A phenylalanine in the C-terminal loop, just short of the closing pair of glycines, is the landmark of this site on the sulfur carrier subunit of molybdopterin synthase. Beside it lies a stretch of sheet where a tryptophan and leucines are bordered by charged side chains. The binder was a helical miniprotein of 66 residues. All the structures and changes in binding described here were predicted, and none was measured.

Target sequence: MGPHRSGRRTGRGPSRGVAVTAAAEARRTPDSPVRVSGTVRYWAAAKSAAGRAEEPYLAATLAEALAAVRAAHAGRPELLRVLTVCSFLVDGDPVGGREHAEVPLTEGGTVEVLPPFAGG

Starting binder: PPHDALITRLLYHPEYQRIKEKKKKEGLSKKEVKKLLRKFLKKQGVNPIFIEDLAELLAYRIEKAQ

Predicted structure:
């Protein structure tokens, strides 16, 4: 059995503050929000503009889900326009004026896209 | 916006809650639930052109809450 050269560079003194720390930081964000799967559902004029009743989401927040919808539908200017005047339900609850990036989504949850319903 | 207020009022309306409980208790079909929801929406003064879309939405919420 020869000596093991496993490279035990623990960094206990000689190699402090090197790129290893930066690389580990860039590569890992273990406290990042976990993306979850669920359904985006379109109603009324939003459904007509999307050309479908629903599609899946994979996102952590409402903002992320809506950004993915806009990216996936870059060739649908009518949907993109309608989305600017929509309100949303998350898991059946109105989002209201909350910042979309601060609205978490749930596994198996829903995002409902509601255009204006005039005459209420 | 005005449509946010309407949707919120419908979702938390006592009659809507009663329809949800009736469906759960009696095992109503989707068709039966939508009939009750159309009556409810008419009583709320919803513009007739939106009644079917809103009935579908409210029925969908009941189904997801099951």

The binder began with two helices against the target. Helix 1 lay across the target's Ser87, Leu89 and Pro94, helix 4 covered Arg41, Trp43 and Glu112, and both reached Leu114 and Phe117. Each round made one mutation in the working design, the best binder up to that point, and was compared with it.

The opening round tried Leu57→Phe in helix 4, where the leucine rested on the target's Trp43 and Leu114. The predicted effect was strongly negative. The ring kept Trp43 but left Leu114 for Leu89, Gly92 and Glu112, and the binder shifted, pulling its Ile7 off Leu114 and Phe117. In these surroundings, the extra bulk apparently could not fit without disturbing helix 1.

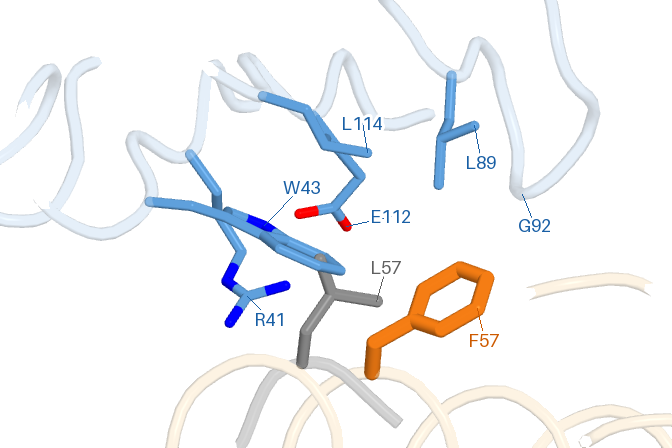
Leu57→Phe near Trp43, Leu89 and Leu114, with the old side chain gray, the new one orange and target residues blue. Only one of the repeated predictions is pictured each time, with dashes for its possible hydrogen bonds; a bond that most other predictions lack is treated as absent in the text.

Arg61→Met replaced an arginine that touched the target's Gly92, hydrogen-bonded to Thr110 and formed a salt bridge with Glu112. It scored above the starting binder and became the working design. Methionine lay against Leu89 and Gly92, while the binder's Tyr60 picked up a hydrogen bond to Glu112. Covering the nonpolar Leu89 was probably worth more than the salt bridge, particularly with the glutamate finding another partner.

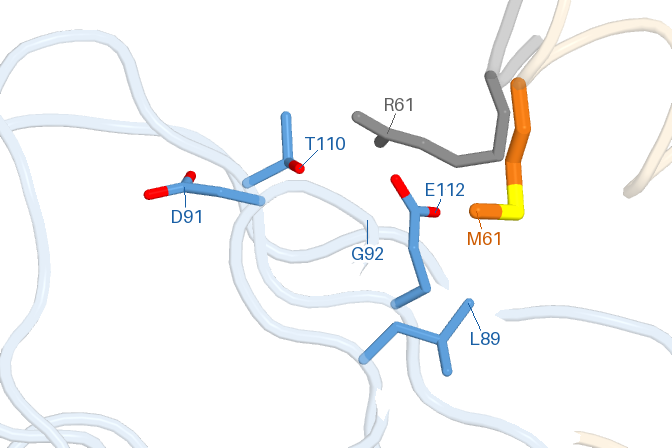
Arg61→Met beside the target's Leu89, Gly92, Thr110 and Glu112.

In helix 1, Asp4→Gly removed a side chain that now leaned on the target's Gly96. The predicted effect was neutral, and the aspartate stayed. Glycine only grazed Ser87, which suggested that the aspartate had been contributing little.

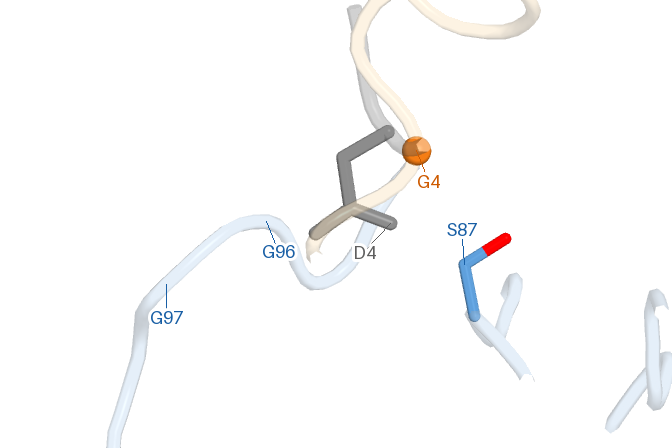
Asp4→Gly with the target's Ser87 and Gly96.

Next came Tyr60→Lys. The tyrosine lay against the target's Arg41, Trp43 and Glu112, with its hydrogen bond to the glutamate. The mutation was predicted to weaken binding. Lysine still reached Arg41 and Trp43 but lost Glu112, despite their opposite charges. A flexible chain seemed a poor substitute for a flat ring with a hydroxyl at its tip.

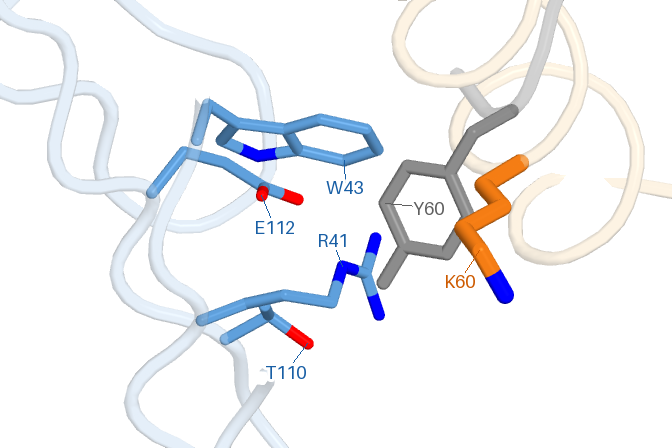
Tyr60→Lys against the target's Arg41, Trp43 and Glu112.

Leu54→Ala shortened one of the side chains meeting the target's Phe117. This scored far below the working design. Alanine remained in contact with the ring, but a methyl group covers much less than a leucine and probably left a gap between binder and target.

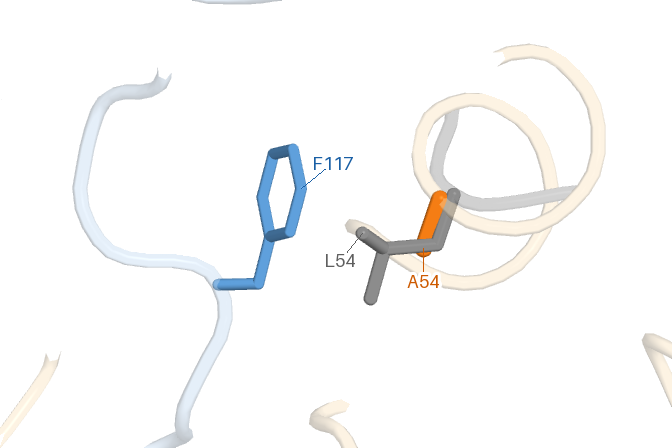
Leu54→Ala next to the target's Phe117.

One position earlier, Asp53→Gly took away a side chain resting on the target's Ala44. The change was expected to hurt. Glycine made no lasting contact, and new hydrogen bonds from the binder's His3 did not make up for it. Glycine's tendency to loosen a helix may have added to the cost.

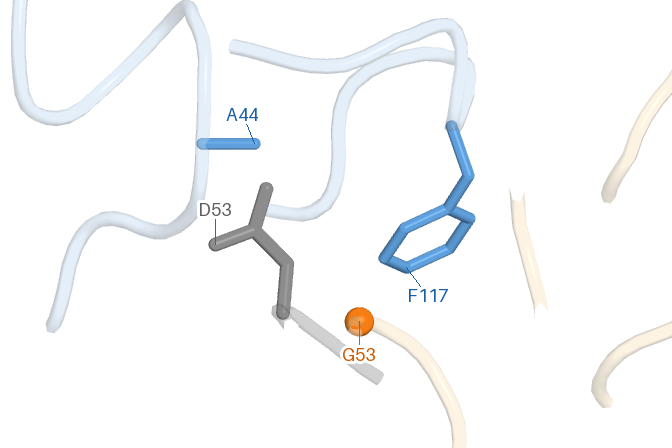
Asp53→Gly near the target's Ala44 and Phe117.

Phe50→Tyr added a hydroxyl to a ring that sat against the target's Phe117. Its predicted effect was negative. Tyrosine kept that contact and also reached Ala118, so the contacts offered no explanation.

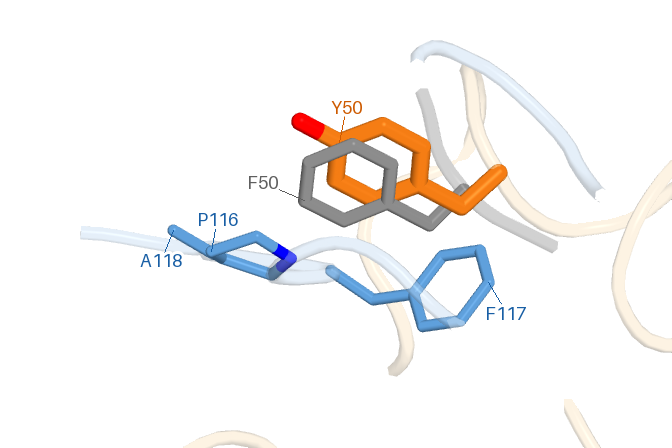
Phe50→Tyr alongside the target's Pro116, Phe117 and Ala118.

Near the binder's N-terminus, His3→Asn changed a residue that simply rested on the target's Ser87. It was predicted to strengthen binding and was carried forward. Asparagine hydrogen-bonded to Ser87 and to the backbone of Leu114, Pro115 and Phe117, while lying against Pro116. Its compact amide can both donate and accept hydrogen bonds, which likely suited the exposed backbone of this loop.

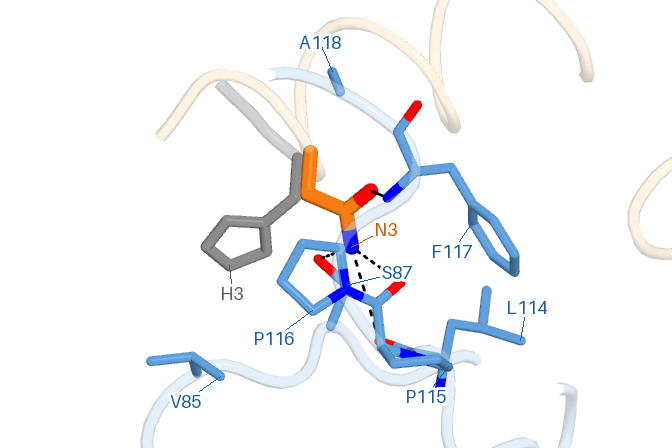
His3→Asn among the target's Ser87 and residues Leu114 to Phe117.

The binder's Leu6 now touched the target's Phe117 and Ala118, and the next round tested Leu6→Phe. The variant scored below the working design. It kept Phe117 but lost Ala118, as though the rigid ring followed the loop less closely than the branched leucine.

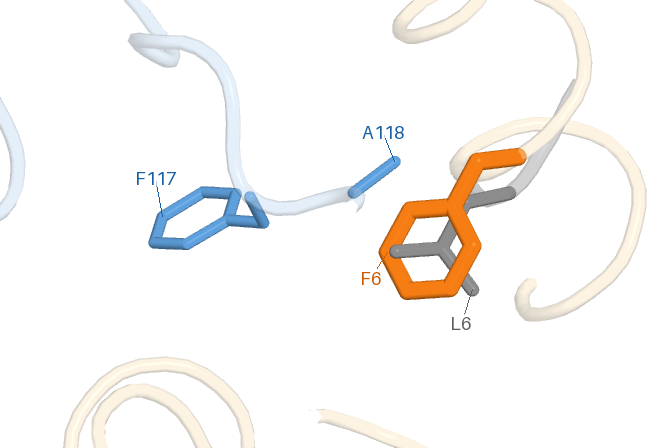
Leu6→Phe beside the target's Phe117 and Ala118.

Leu54→Tyr returned to the helix 4 leucine that met the target's Phe117. It was predicted to weaken binding sharply. Tyrosine still touched the ring, but the binder's Leu6 came away from Ala118. With alanine also costly, the likeliest reading was a space closely matched to leucine in size and shape.

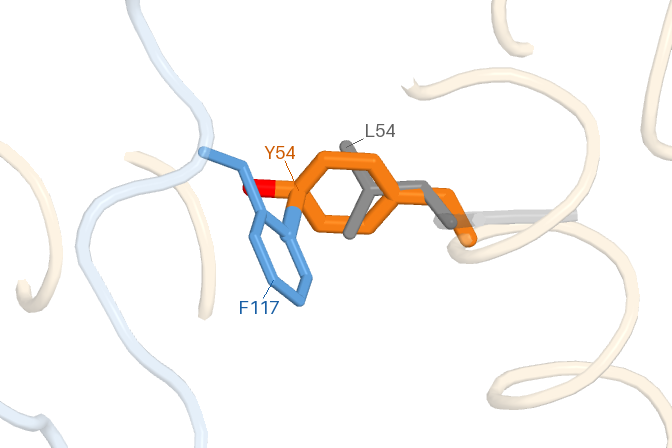
Leu54→Tyr with the target's Phe117.

Tyr60→Arg again replaced the ring spanning the target's Arg41, Trp43 and Glu112. This was expected to hurt badly. Arginine retained Trp43, lost Glu112 and brought its positive charge close to Arg41, and helix 1 also gave up contacts with Leu89, Phe117 and Ala118. Charge repulsion probably compounded the loss of the tyrosine.

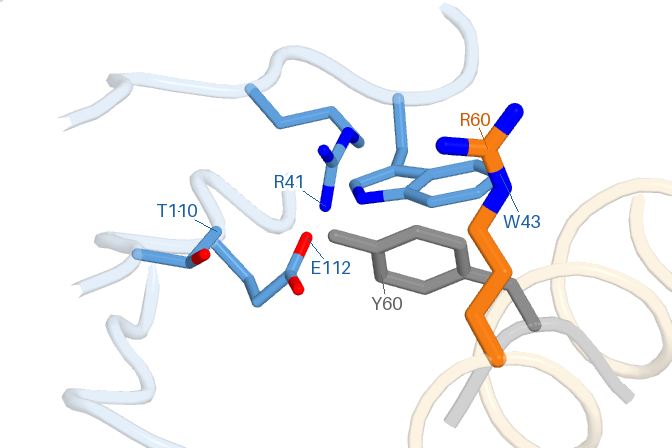
Tyr60→Arg facing the target's Arg41, Trp43 and Glu112.

Leu57→Phe was then tried in the binder carrying Met61 and Asn3, with the leucine still on the target's Trp43 and Leu114. This time the predicted effect was positive, and the mutation joined the working design. The ring held both contacts and added Glu112 without shifting the binder. Met61, a helical turn away, may have left room that arginine had not, or Asn3 may have steadied the pose. No variant separated these possibilities, but the effect of the mutation evidently depended on the rest of the binder.

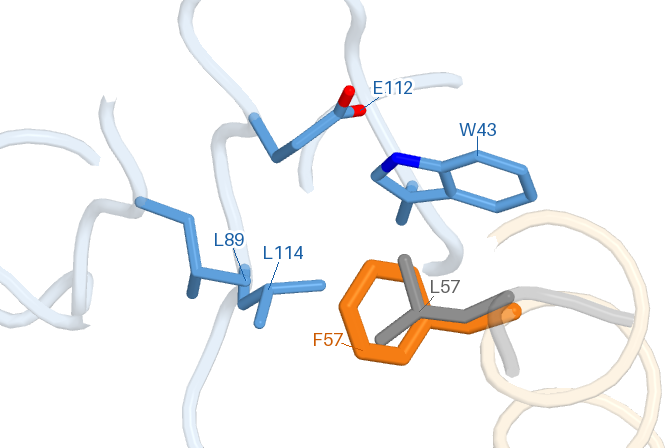
Leu57→Phe among the target's Trp43, Leu89, Glu112 and Leu114.

Phe50→His put a smaller, more polar ring where phenylalanine met the target's Phe117. It scored level with the working design and was not adopted. Histidine kept the contact, so polarity alone was unlikely to explain the earlier result with tyrosine, whose greater length may have mattered more.

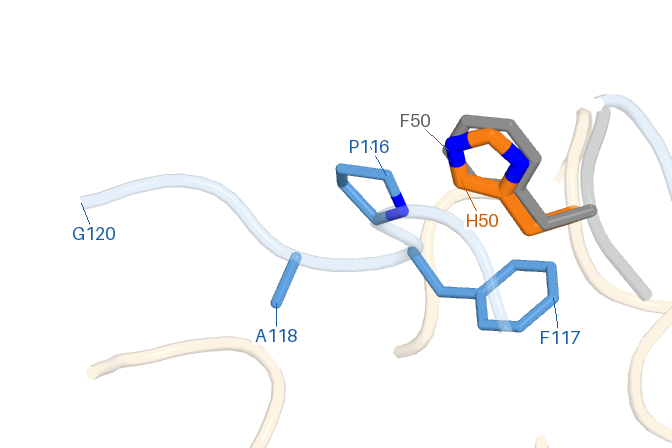
Phe50→His near the target's Pro116, Phe117 and Ala118.

Back in helix 1, Leu11→Met altered the residue bridging the target's Leu89 and Pro94. Binding was predicted to weaken. Methionine reached only Leu89, and the binder's Met61 lost its own contact there. Leucine's branch probably filled this patch better than a straight chain could.

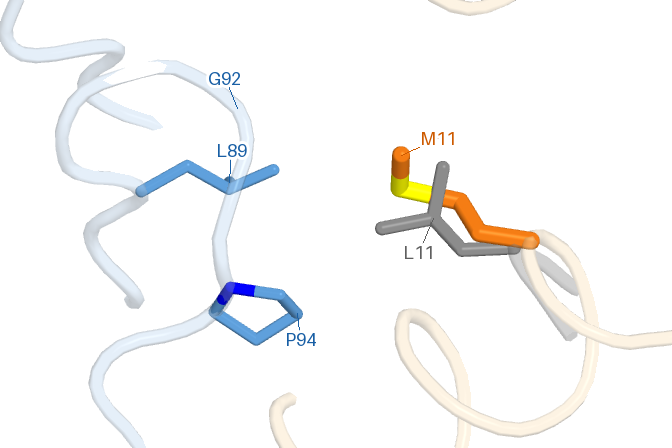
Leu11→Met by the target's Leu89, Gly92 and Pro94.

Leu6→Glu introduced a charge where leucine lay on the target's Phe117 and Ala118. The predicted effect was negative. Like phenylalanine before it, glutamate kept Phe117 and lost Ala118, and its carboxylate presumably had little to gain on this nonpolar surface.

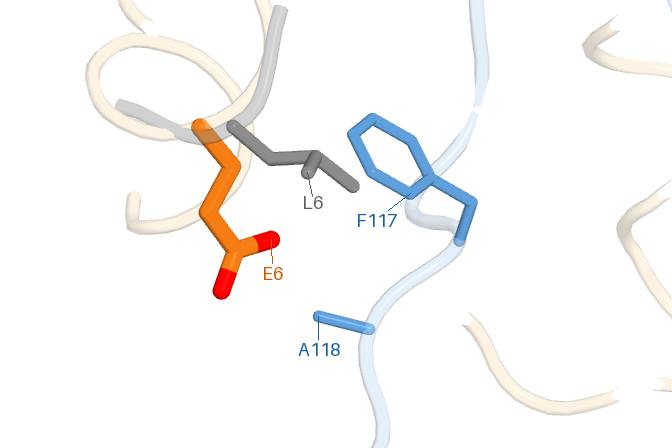
Leu6→Glu against the target's Phe117 and Ala118.

Leu11→Phe enlarged the side chain over the target's Leu89 and Pro94. It scored far below the working design. The ring kept both and added Gly92, but the binder's Ile7 left Phe117 and its Tyr60 left Glu112, which paired with the binder's Lys64 instead. The bulk seemed to buy a local contact at the expense of packing along both helices.

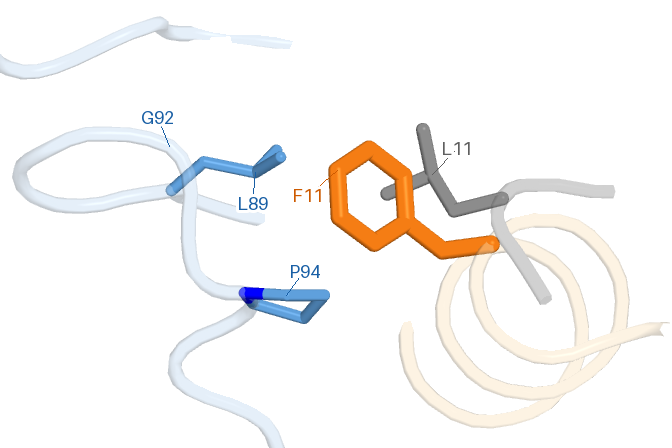
Leu11→Phe over the target's Leu89, Gly92 and Pro94.

Tyr60→Lys was revisited with Asn3 and Phe57 in place, the tyrosine still engaging the target's Arg41, Trp43 and Glu112. Again it was expected to hurt. Lysine ended up near the like charge of Arg41 without its earlier packing, and the binder shifted, taking its Leu11 and Tyr12 off Pro94. The tyrosine appeared to help hold the whole pose.

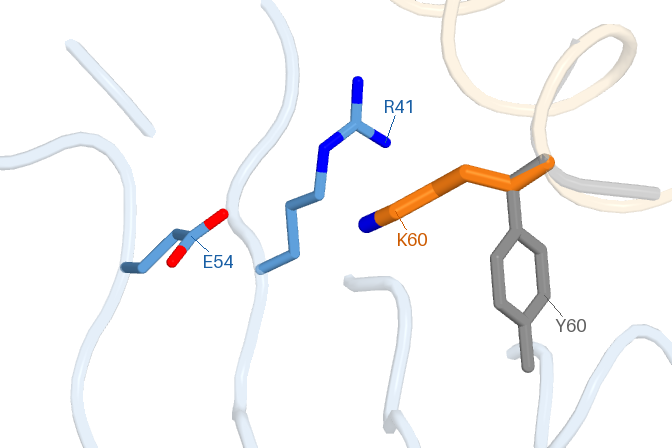
Tyr60→Lys near the target's Arg41 and Glu54, with the old binder overlaid on the new pose.

Phe57→His changed the ring seated on the target's Trp43, Glu112 and Leu114. The predicted effect was strongly negative. The binder could not be placed with confidence, so no new contacts could be trusted. This central position probably needed a hydrophobic side chain, since burying histidine's nitrogens without partners is costly.

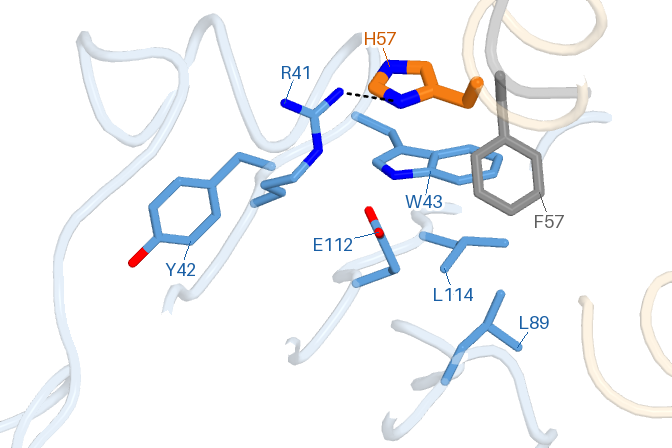
Phe57→His with the target's Trp43, Leu89, Glu112 and Leu114.

Asn3→Tyr replaced the amide that hydrogen-bonded to the target's Ser87 and the backbone of Pro115 and Phe117. It scored below the working design. Tyrosine found no stable contact, and was presumably too large to fit where asparagine had met the loop.

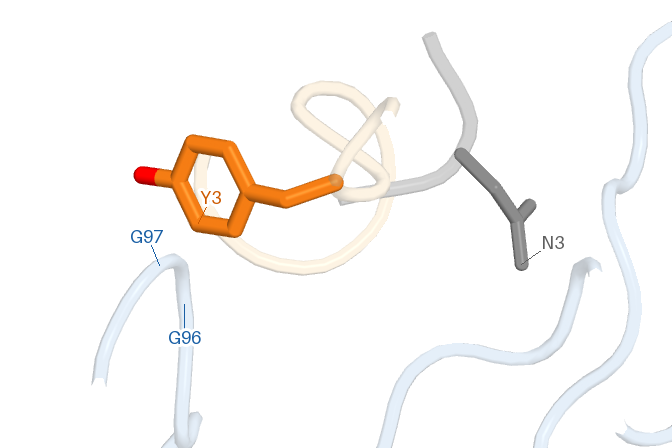
Asn3→Tyr near the target's Gly96 and Gly97, with the old binder overlaid on the new pose.

The best design overall carried His3→Asn/Leu57→Phe/Arg61→Met. It scored far above the starting binder, and its interface was predicted with confidence.

Final binder: PPNDALITRLLYHPEYQRIKEKKKKEGLSKKEVKKLLRKFLKKQGVNPIFIEDLAEFLAYMIEKAQ

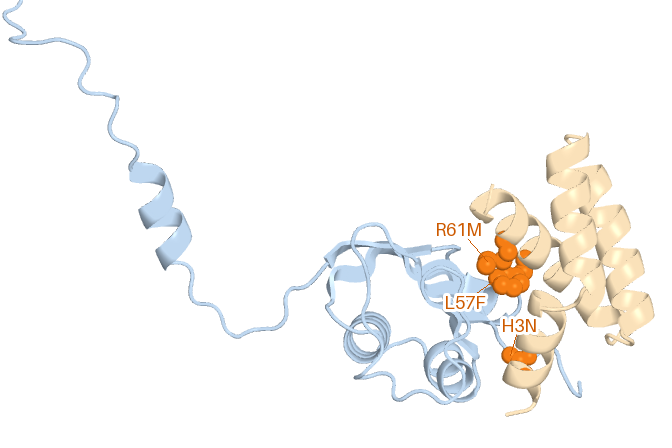
The final complex, with the target pale blue, the binder pale orange and the side chains that differ from the start shown as orange spheres.

For this target, the predictions favored closely fitted nonpolar side chains edged by neutral hydrogen-bonding groups. The target's Phe117 was best served by binder leucines at 6 and 54, alongside Ile7, with phenylalanine or histidine at 50. The patch around the target's Leu89 suited leucine at 11 and methionine at 61. Trp43 and Leu114 called for a hydrophobic residue at binder position 57, with phenylalanine preferred only once Asn3 and Met61 were present. At the edges, Asn3 bonded to the target's Ser87 and loop backbone, and Tyr60 lay across Arg41 and Trp43 while bonding to Glu112.

The predictions disfavored positive charge at binder position 60, beside the target's Arg41, as well as histidine at 57 and glutamate at 6. They also went against shrinking the side chains at 53 or 54, an unbranched methionine at 11, and larger rings at 3, 6, 11, 50 or 54, even where such a ring touched more of the target.